Designing a nanobody against PqqA binding protein

The target is PqqA binding protein from Pseudomonadota, or possibly one domain of it. Its site is largely helical, bordered by loops and a strand. Every structure and binding outcome here comes from computational prediction rather than measurement.

Target sequence: MVDSTVVGVAAGSVPRFRRGFRFQWEPVQNGYVLLYPEGMVKLNESAGAILREVDGQRSVQDIISALEQAFPEAGSLADDVNEFLQHAREQHWIELS

Starting nanobody: QVQLQESGGGLVQPGGSLRLSCAASGSLSSIYTAGWYRQTPGNQRELVATINFFAIADYADSLKGRFTISRENAENTVYLQMNSLKPEDTAIYYCKYDDDRRGVDGEPYWGQGTQVTVSS

Predicted complex (target, then binder):
């Protein structure tokens, strides 16, 4: 669940991958993965595309804007990307600052 | 649990059109890729089209230009518009959603199938 008390601040927060996780394209998996010391998360195509925009510098709002510009036929992506990033935080893949 | 319900199949003459629908019920995140597959007796299911979260569609080469996949996220529904139908398009059509594991690749959900028959 997105915390509604920080909607504007959540839009301004900056995601980054947590220590111990590496995001990369994996040729054997033909997709993006998150690697960590004891294993691997195989990401679906959409999750990979979202996480590819995570750089520790851009805000959530900037990432959403970039995705909407790259995929104009998708319409508004804000709620869905926020929900995914909140899930990624809950899984400890990323952190928000 | 996600349940998928296909509709829109039936009997149609060559050159005709059909629109298949696949409605998903249950708790489903929006971060999914959905698709349509078809199967004739004795054969494996073959890809017809997919559409991802960003509305990017991909089609089997032989079907480009005749079939269009689309999605309506507000209702978790995916469509396949089939035009210029040929007898070789006769098959059971299945919809597929990836999974509701919120971005983790895993076992998909499949519908029960809808018959499309193209016969003169």
């Amino acid at each position: 669940m997105v915390d509604s008390t920080v909607v504007g601040v959540a839009a301004g927060s900056v995601p980054r991958f947590r220590r111990g996780f590496r995001f990369q394209w994996e040729p054997v998996q033909n997709g993006y993965v998150l690697l960590y010391p004891e294993g691997m998360v195989k990401l679906n195509e959409s999750a990979g595309a979202i996480l590819r925009e995570v750089d520790g510098q851009r805000s959530v709002q900037d990432i959403i804007s970039a995705l909407e510009q790259a995929f104009p036929e998708a319409g508004s992506l804000a709620d869905d990307v926020n929900e995914f990033l909140q899930h990624a935080r809950e899984q400890h893949w990323i952190e928000l600052s | 649990q996600v349940q998928l319900q296909e509709s829109g199949g039936g009997l149609v003459q060559p050159g005709g059109s059909l629109r298949l629908s696949c409605a998903a019920s249950g708790s489903l995140s929006s971060i999914y890729t959905a698709g349509w597959y078809r199967q004739t007796p004795g054969n494996q299911r073959e890809l017809v089209a997919t559409i991802n979260f960003f509305a990017i569609a991909d089609y089997a080469d032989s079907l480009k230009g005749r079939f269009t996949i689309s999605r309506e996220n507000a209702e978790n529904t995916v469509y396949l518009q089939m035009n210029s139908l040929k007898p070789e398009d006769t098959a059971i059509y299945y919809c597929k959603y990836d999974d509701d594991r919120r971005g983790v690749d895993g076992e998909p959900y499949w519908g029960q199938g809808t018959q499309v028959t193209v016969s003169s």

Numbering runs sequentially along each chain. All edits are to the binder, mostly in its binding loops: CDR1 (edited positions 28–34), CDR2 (52–56) and CDR3 (99–106). Each candidate is made from and compared with the baseline, the best design so far.

Would you expect glutamate in place of Ile31, leucine in place of Thr33, tyrosine in place of Phe54 and phenylalanine in place of Val104 to loosen the binder's hold?

Result: Yes, the predicted hold is far looser, with no reliable pose. Ile31 normally rests on the target's Phe84, and Val104 on its Val41 and Trp93. Charge or extra bulk may suit these greasy contacts poorly, but no edit is isolated.

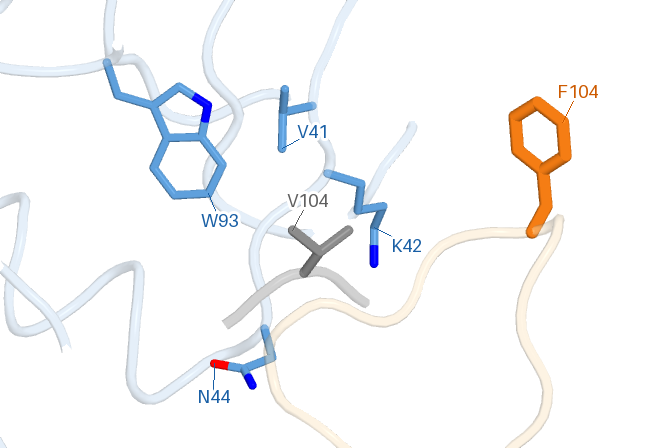
Phenylalanine in place of Val104, overlaid on the baseline pose near target Val41 and Trp93, with the old side chain gray, the new orange and the target blue. Each close-up shows one of several predicted models, with close polar atoms joined by dashes; the text goes by what most predictions agree on, which may be fewer bonds.

Can I order phenylalanine in place of Tyr32, isoleucine in place of Asn52, tyrosine in place of Phe54 and asparagine in place of Gly103 without losing binding?

Result: No, predicted binding drops sharply, and no convincing complex forms. Phe54 lies against the target's Ala49, Leu67, Phe71 and Leu77, where a hydroxyl might lack a partner, though the other edits could be responsible.

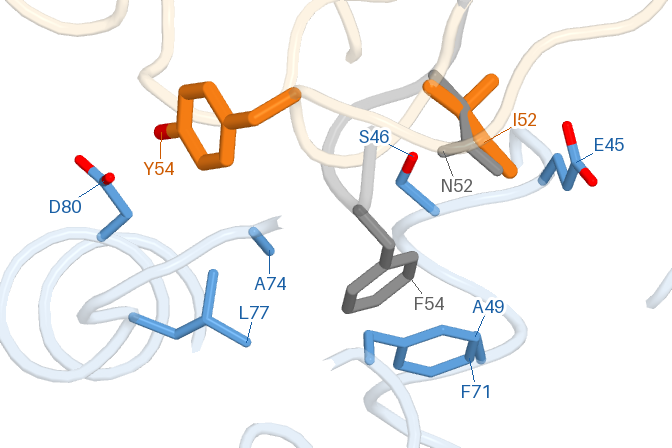
Tyrosine in place of Phe54 and isoleucine in place of Asn52, overlaid on the baseline pose near target Ser46 and Phe71.

What is the binding consequence of threonine in place of Gly103?

Result: Greatly reduced predicted binding, without a dependable pose. Gly103 forms a backbone-to-backbone hydrogen bond with the target's Asn44. A branched side chain may crowd that approach or prevent the bend glycine allows.

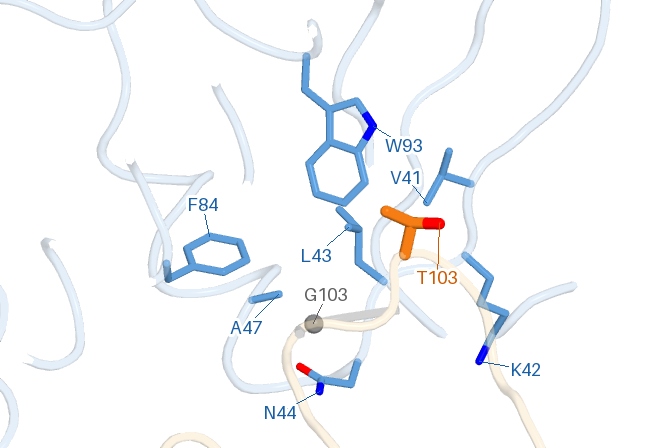
Threonine in place of Gly103, overlaid on the baseline pose near target Leu43 and Asn44.

Might serine in place of Phe53, valine in place of Phe54, serine in place of Gly103 and glutamine in place of Val104 make a weaker binder?

Result: Yes, a far weaker one is predicted, with its placement uncertain. Both CDR2 rings that cover the target's Leu77 disappear, along with the flexible glycine. Either loss could matter.

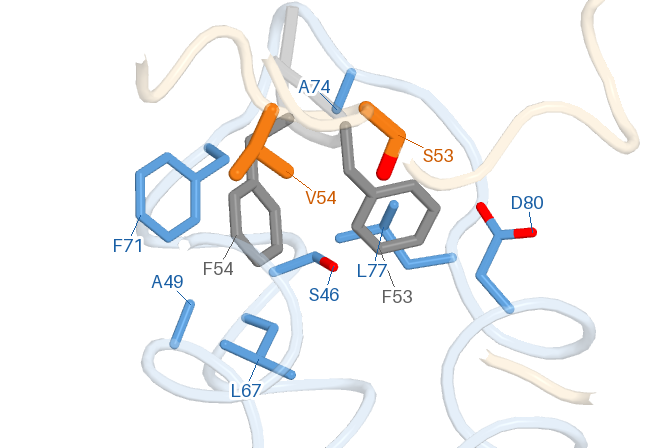
Serine in place of Phe53 and valine in place of Phe54, near target Phe71 and Leu77.

Would you expect tryptophan in place of Ile31, histidine in place of both Asn52 and Arg102, and asparagine in place of Asp105 to loosen the hold?

Result: Yes, the modelled hold loosens greatly, and no trustworthy pose emerges. Neutral asparagine cannot keep Asp105's salt bridge to the target's Lys42, and tryptophan may be too large beside its Phe84.

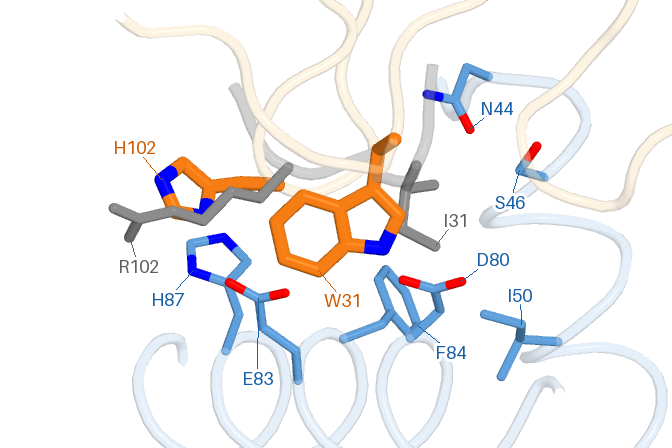
Tryptophan in place of Ile31 and histidine in place of Arg102, near target Phe84 and His87.

Can I safely order alanine in place of Phe54, serine in place of Ile56, asparagine in place of Arg101 and glutamate in place of Asp105?

Result: No, binding is expected to drop. Ala54 still reaches the target's Phe71 and Leu77 but not Ser46, Ala49 or Leu67. Glu105 preserves the salt bridge, and CDR1 gains hydrogen bonds, so thinner hydrophobic packing is a plausible cause.

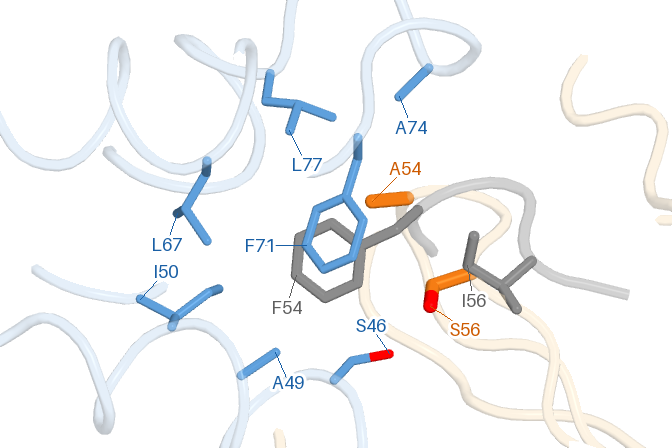
Alanine in place of Phe54 and serine in place of Ile56, near target Leu67, Phe71 and Leu77.

How does valine in place of Phe53 affect binding?

Result: Predicted binding is essentially unaltered, and the starting design remains the baseline. Valine keeps the target's Asp80 but gives up Ser46, Ile50, Leu77 and Val81. New hydrogen bonds, from binder Ser30 to target Glu83 and binder Asp100 to target Asn44, may compensate.

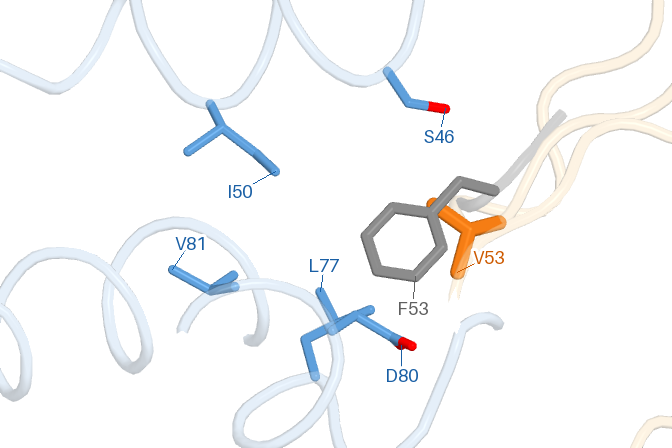
Valine in place of Phe53, near target Ile50, Leu77 and Asp80.

Could you tell me whether valine in place of Ile31 makes a weaker binder?

Result: Yes, much weaker in the prediction, which finds no settled pose. Valine is only one carbon smaller, suggesting that isoleucine's reach toward the target's Phe84 matters.

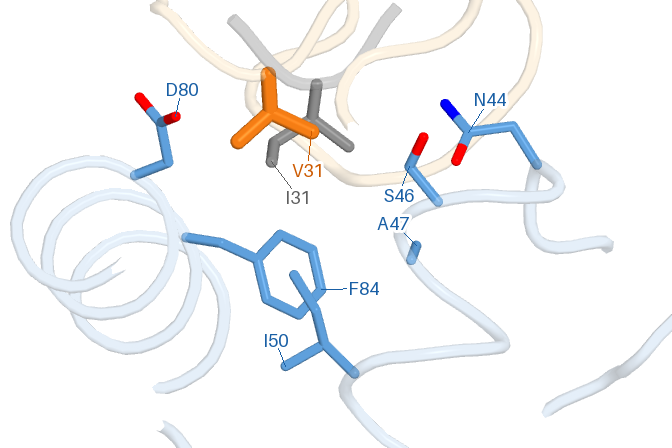
Valine in place of Ile31, near target Ile50 and Phe84.

Would you expect isoleucine in place of both Phe53 and Val104, lysine in place of Arg101 and tyrosine in place of Arg102 to loosen the hold?

Result: Yes, the computed hold loosens. Tyr102 packs against the target's Phe84, His87 and Trp93, but Ile53 retains only Ser46 and Ile104 makes no lasting contact. Gly103 also loses its bond to target Asn44. These losses seem to outweigh the aromatic gain.

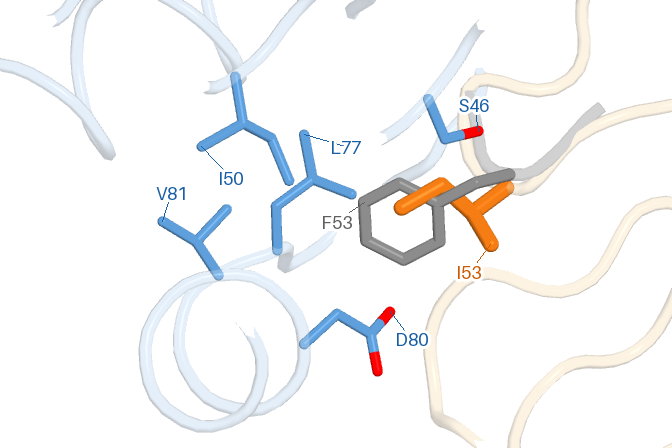
Isoleucine in place of Phe53, near target Ser46 and Leu77.

Can I order methionine in place of Ala34, leucine in place of Phe54, threonine in place of Arg101 and alanine in place of Gly106 without losing binding?

Result: Yes, predicted binding improves, and all four edits enter the baseline. Leu54 keeps hydrophobic contact with the target's Phe71 and Leu77. Where Arg101 only grazed target His87, Thr101 packs against it and Phe84, and its backbone hydrogen-bonds to His87. Binder Asp100 gains a bond to target Ser46, while positions 34 and 106 make no steady contact. Credit cannot be divided among the edits.

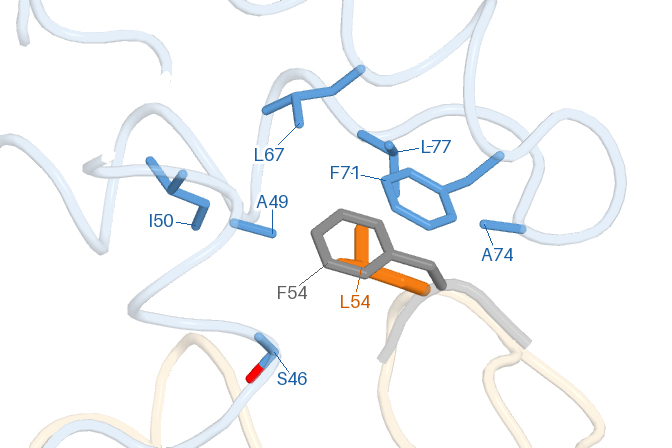
Leucine in place of Phe54, near target Phe71 and Leu77.

What follows from glutamine in place of Phe53, arginine in place of Leu54, threonine in place of Ile56 and alanine in place of Val104?

Result: Severely reduced predicted binding, with no credible pose. CDR2 turns polar or charged where it covered the target's Ile50, Phe71 and Leu77, probably a poor match.

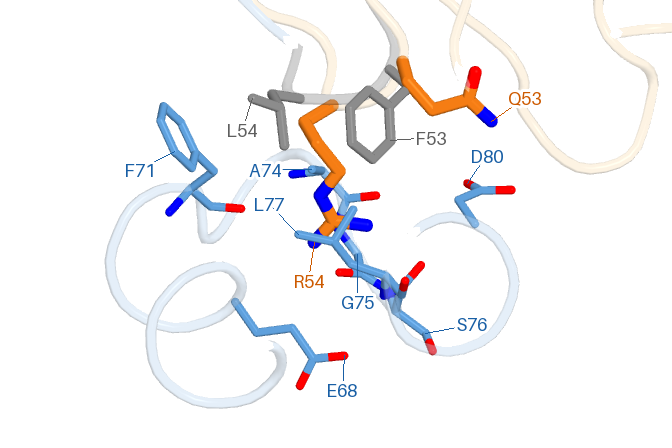
Arginine in place of Leu54 and glutamine in place of Phe53, overlaid on the baseline pose near target Phe71, Leu77 and Asp80.

Might isoleucine in place of Phe53, phenylalanine in place of Leu54, threonine in place of Ile56 and asparagine in place of Asp100 weaken the binder?

Result: Yes, it is predicted to be far weaker. Phe54 adds the target's Ala49 and Ile50, and Asn100 still bonds to its Asn44 and Ser46. However, Ile53 retains only target Asp80, and Thr56 scarcely reaches Phe71. The contacts do not fully explain so large a drop.

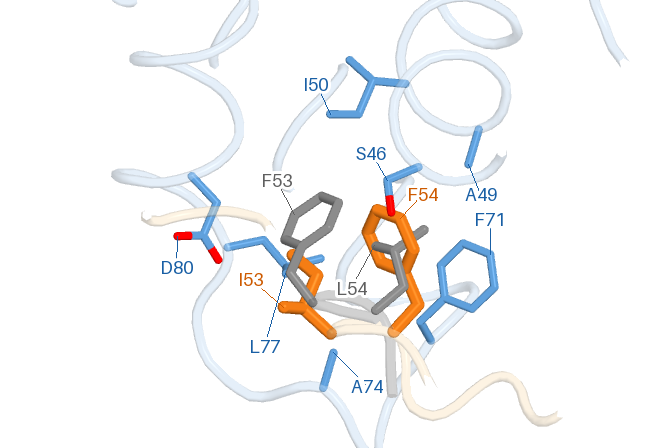
Phenylalanine in place of Leu54 and isoleucine in place of Phe53, near target Ile50 and Leu77.

Would you expect isoleucine in place of Leu28 and proline in place of Val104 to loosen the hold?

Result: No, the predicted hold tightens, and both edits join the baseline. Val104 had a backbone bond to the target's Lys42 and packed against Lys42 and Asn44. Pro104 gives up that bond and rests on Lys42 and Leu43. Its ring may steady CDR3, though Ile28, without lasting target contact, could contribute indirectly.

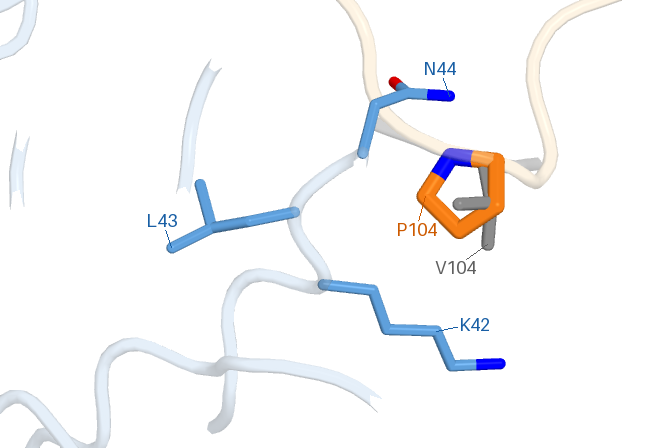
Proline in place of Val104, near target Lys42, Leu43 and Asn44.

Can I order glutamine in place of Asn52 without worry?

Result: No, computed binding falls steeply. Asn52 simply rested against the target's Ser46. The longer glutamine hydrogen-bonds to Glu45 and Ser46, but the pose shifts: binder Ile31 leaves target Ile50, and binder Phe53 leaves Leu77 and Asp80. The added bonds apparently cost more valuable packing.

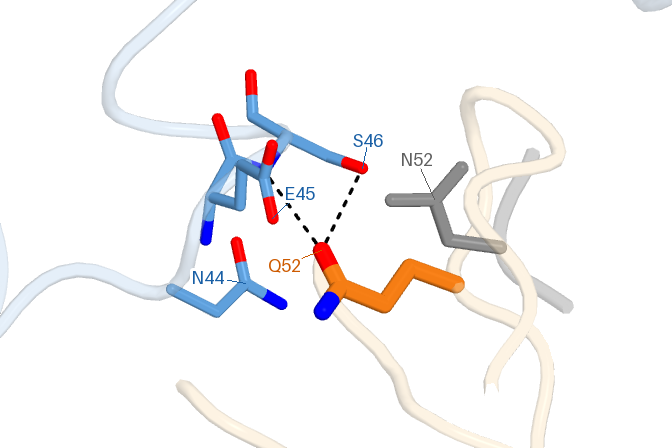
Glutamine in place of Asn52, near target Asn44, Glu45 and Ser46.

What does histidine in place of Asp100 do to binding?

Result: Predicted binding is greatly reduced, leaving no reliable pose. Asp100 touches the target's Asn44 and hydrogen-bonds to Ser46, and a bulkier ring may not fit this polar spot.

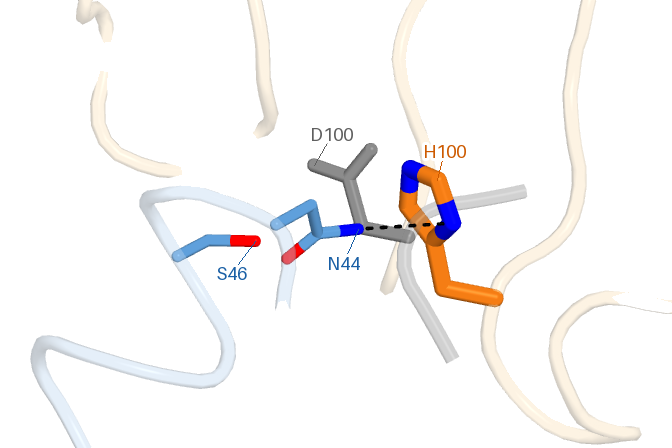
Histidine in place of Asp100, near target Asn44 and Ser46.

Could glutamine in place of Asp99 make this a weaker binder?

Result: Yes, far weaker by prediction, with no clear placement. Asp99 only brushes the target's Asn44, so contacts do not explain this. It may support CDR3's shape.

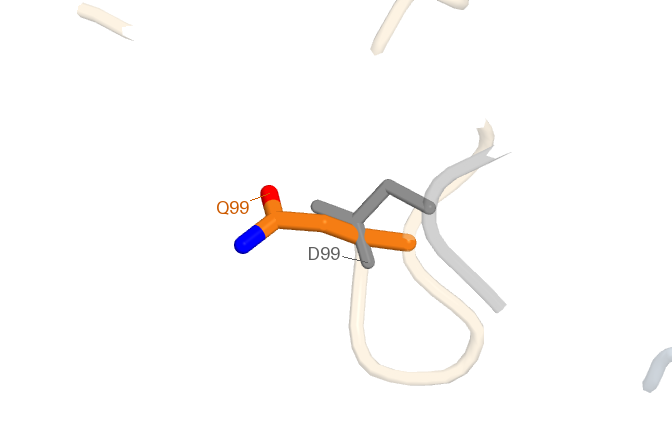
Glutamine in place of Asp99, with no target residue close enough to be drawn.

Would you expect valine in place of Ile56 to loosen the hold?

Result: No, the modelled hold tightens, and valine is carried forward. It keeps the target's Phe71 and drops contact with Glu45. Withdrawing a greasy group from a charged neighbor may help, but the contacts, which also thin elsewhere, give no clear explanation.

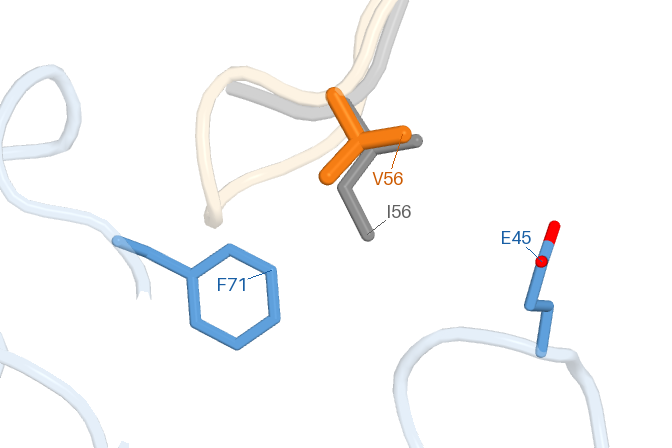
Valine in place of Ile56, near target Glu45 and Phe71.

Can I safely order asparagine in place of Ser30, alanine in place of Val56, valine in place of Asp100 and threonine in place of Pro104?

Result: No, predicted binding drops heavily, and the pose shifts. Ala56 loses the target's Phe71. Val100 trades hydrogen bonds to target Asn44 and Ser46 for packing on Ser46, Ile50 and Phe84, while binder Ile31 leaves Phe84. New bonds from Asn30 and Thr104 evidently do not compensate.

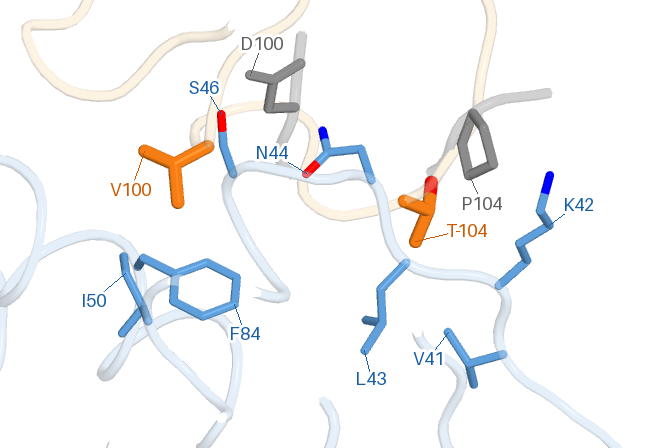
Valine in place of Asp100 and threonine in place of Pro104, near target Lys42, Asn44 and Ser46.

The best design overall carries Ile28, Met34, Leu54, Val56, Thr101, Pro104 and Ala106. It is predicted to bind far better than the start, with a confidently modelled interface.

Final nanobody: QVQLQESGGGLVQPGGSLRLSCAASGSISSIYTMGWYRQTPGNQRELVATINFLAVADYADSLKGRFTISRENAENTVYLQMNSLKPEDTAIYYCKYDDDTRGPDAEPYWGQGTQVTVSS

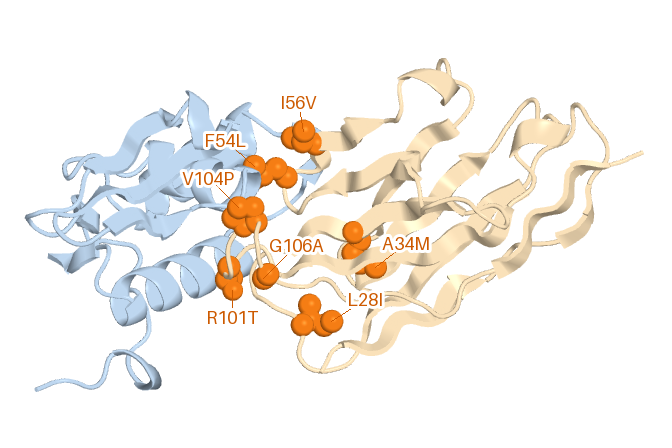
The final complex, with the target pale blue, the binder pale orange and side chains that differ from the start as orange spheres.

The predictions favor hydrophobic side chains over the target's helical face: Ile31 against Ala47, Ile50 and Phe84, with Leu54 and Val56 covering Phe71. Binder Phe53 spans target Ile50 and Leu77, although valine there was tolerated in the starting design.

In CDR3, they favor Asp100 bonding to target Asn44 and Ser46, Thr101 against Phe84 and His87, Gly103 beside Asn44, Pro104 on Lys42 and Leu43, and a negative charge at 105 facing Lys42. Leu54, Thr101 and Pro104 are supported only in combination with other edits.

The clearest things to avoid are shortening Ile31, lengthening Asn52, glutamine at 99, histidine at 100 and threonine at 103, each very costly alone in the predictions. Polar replacements at 53, 54 and 56 also fare badly, though only in combined edits.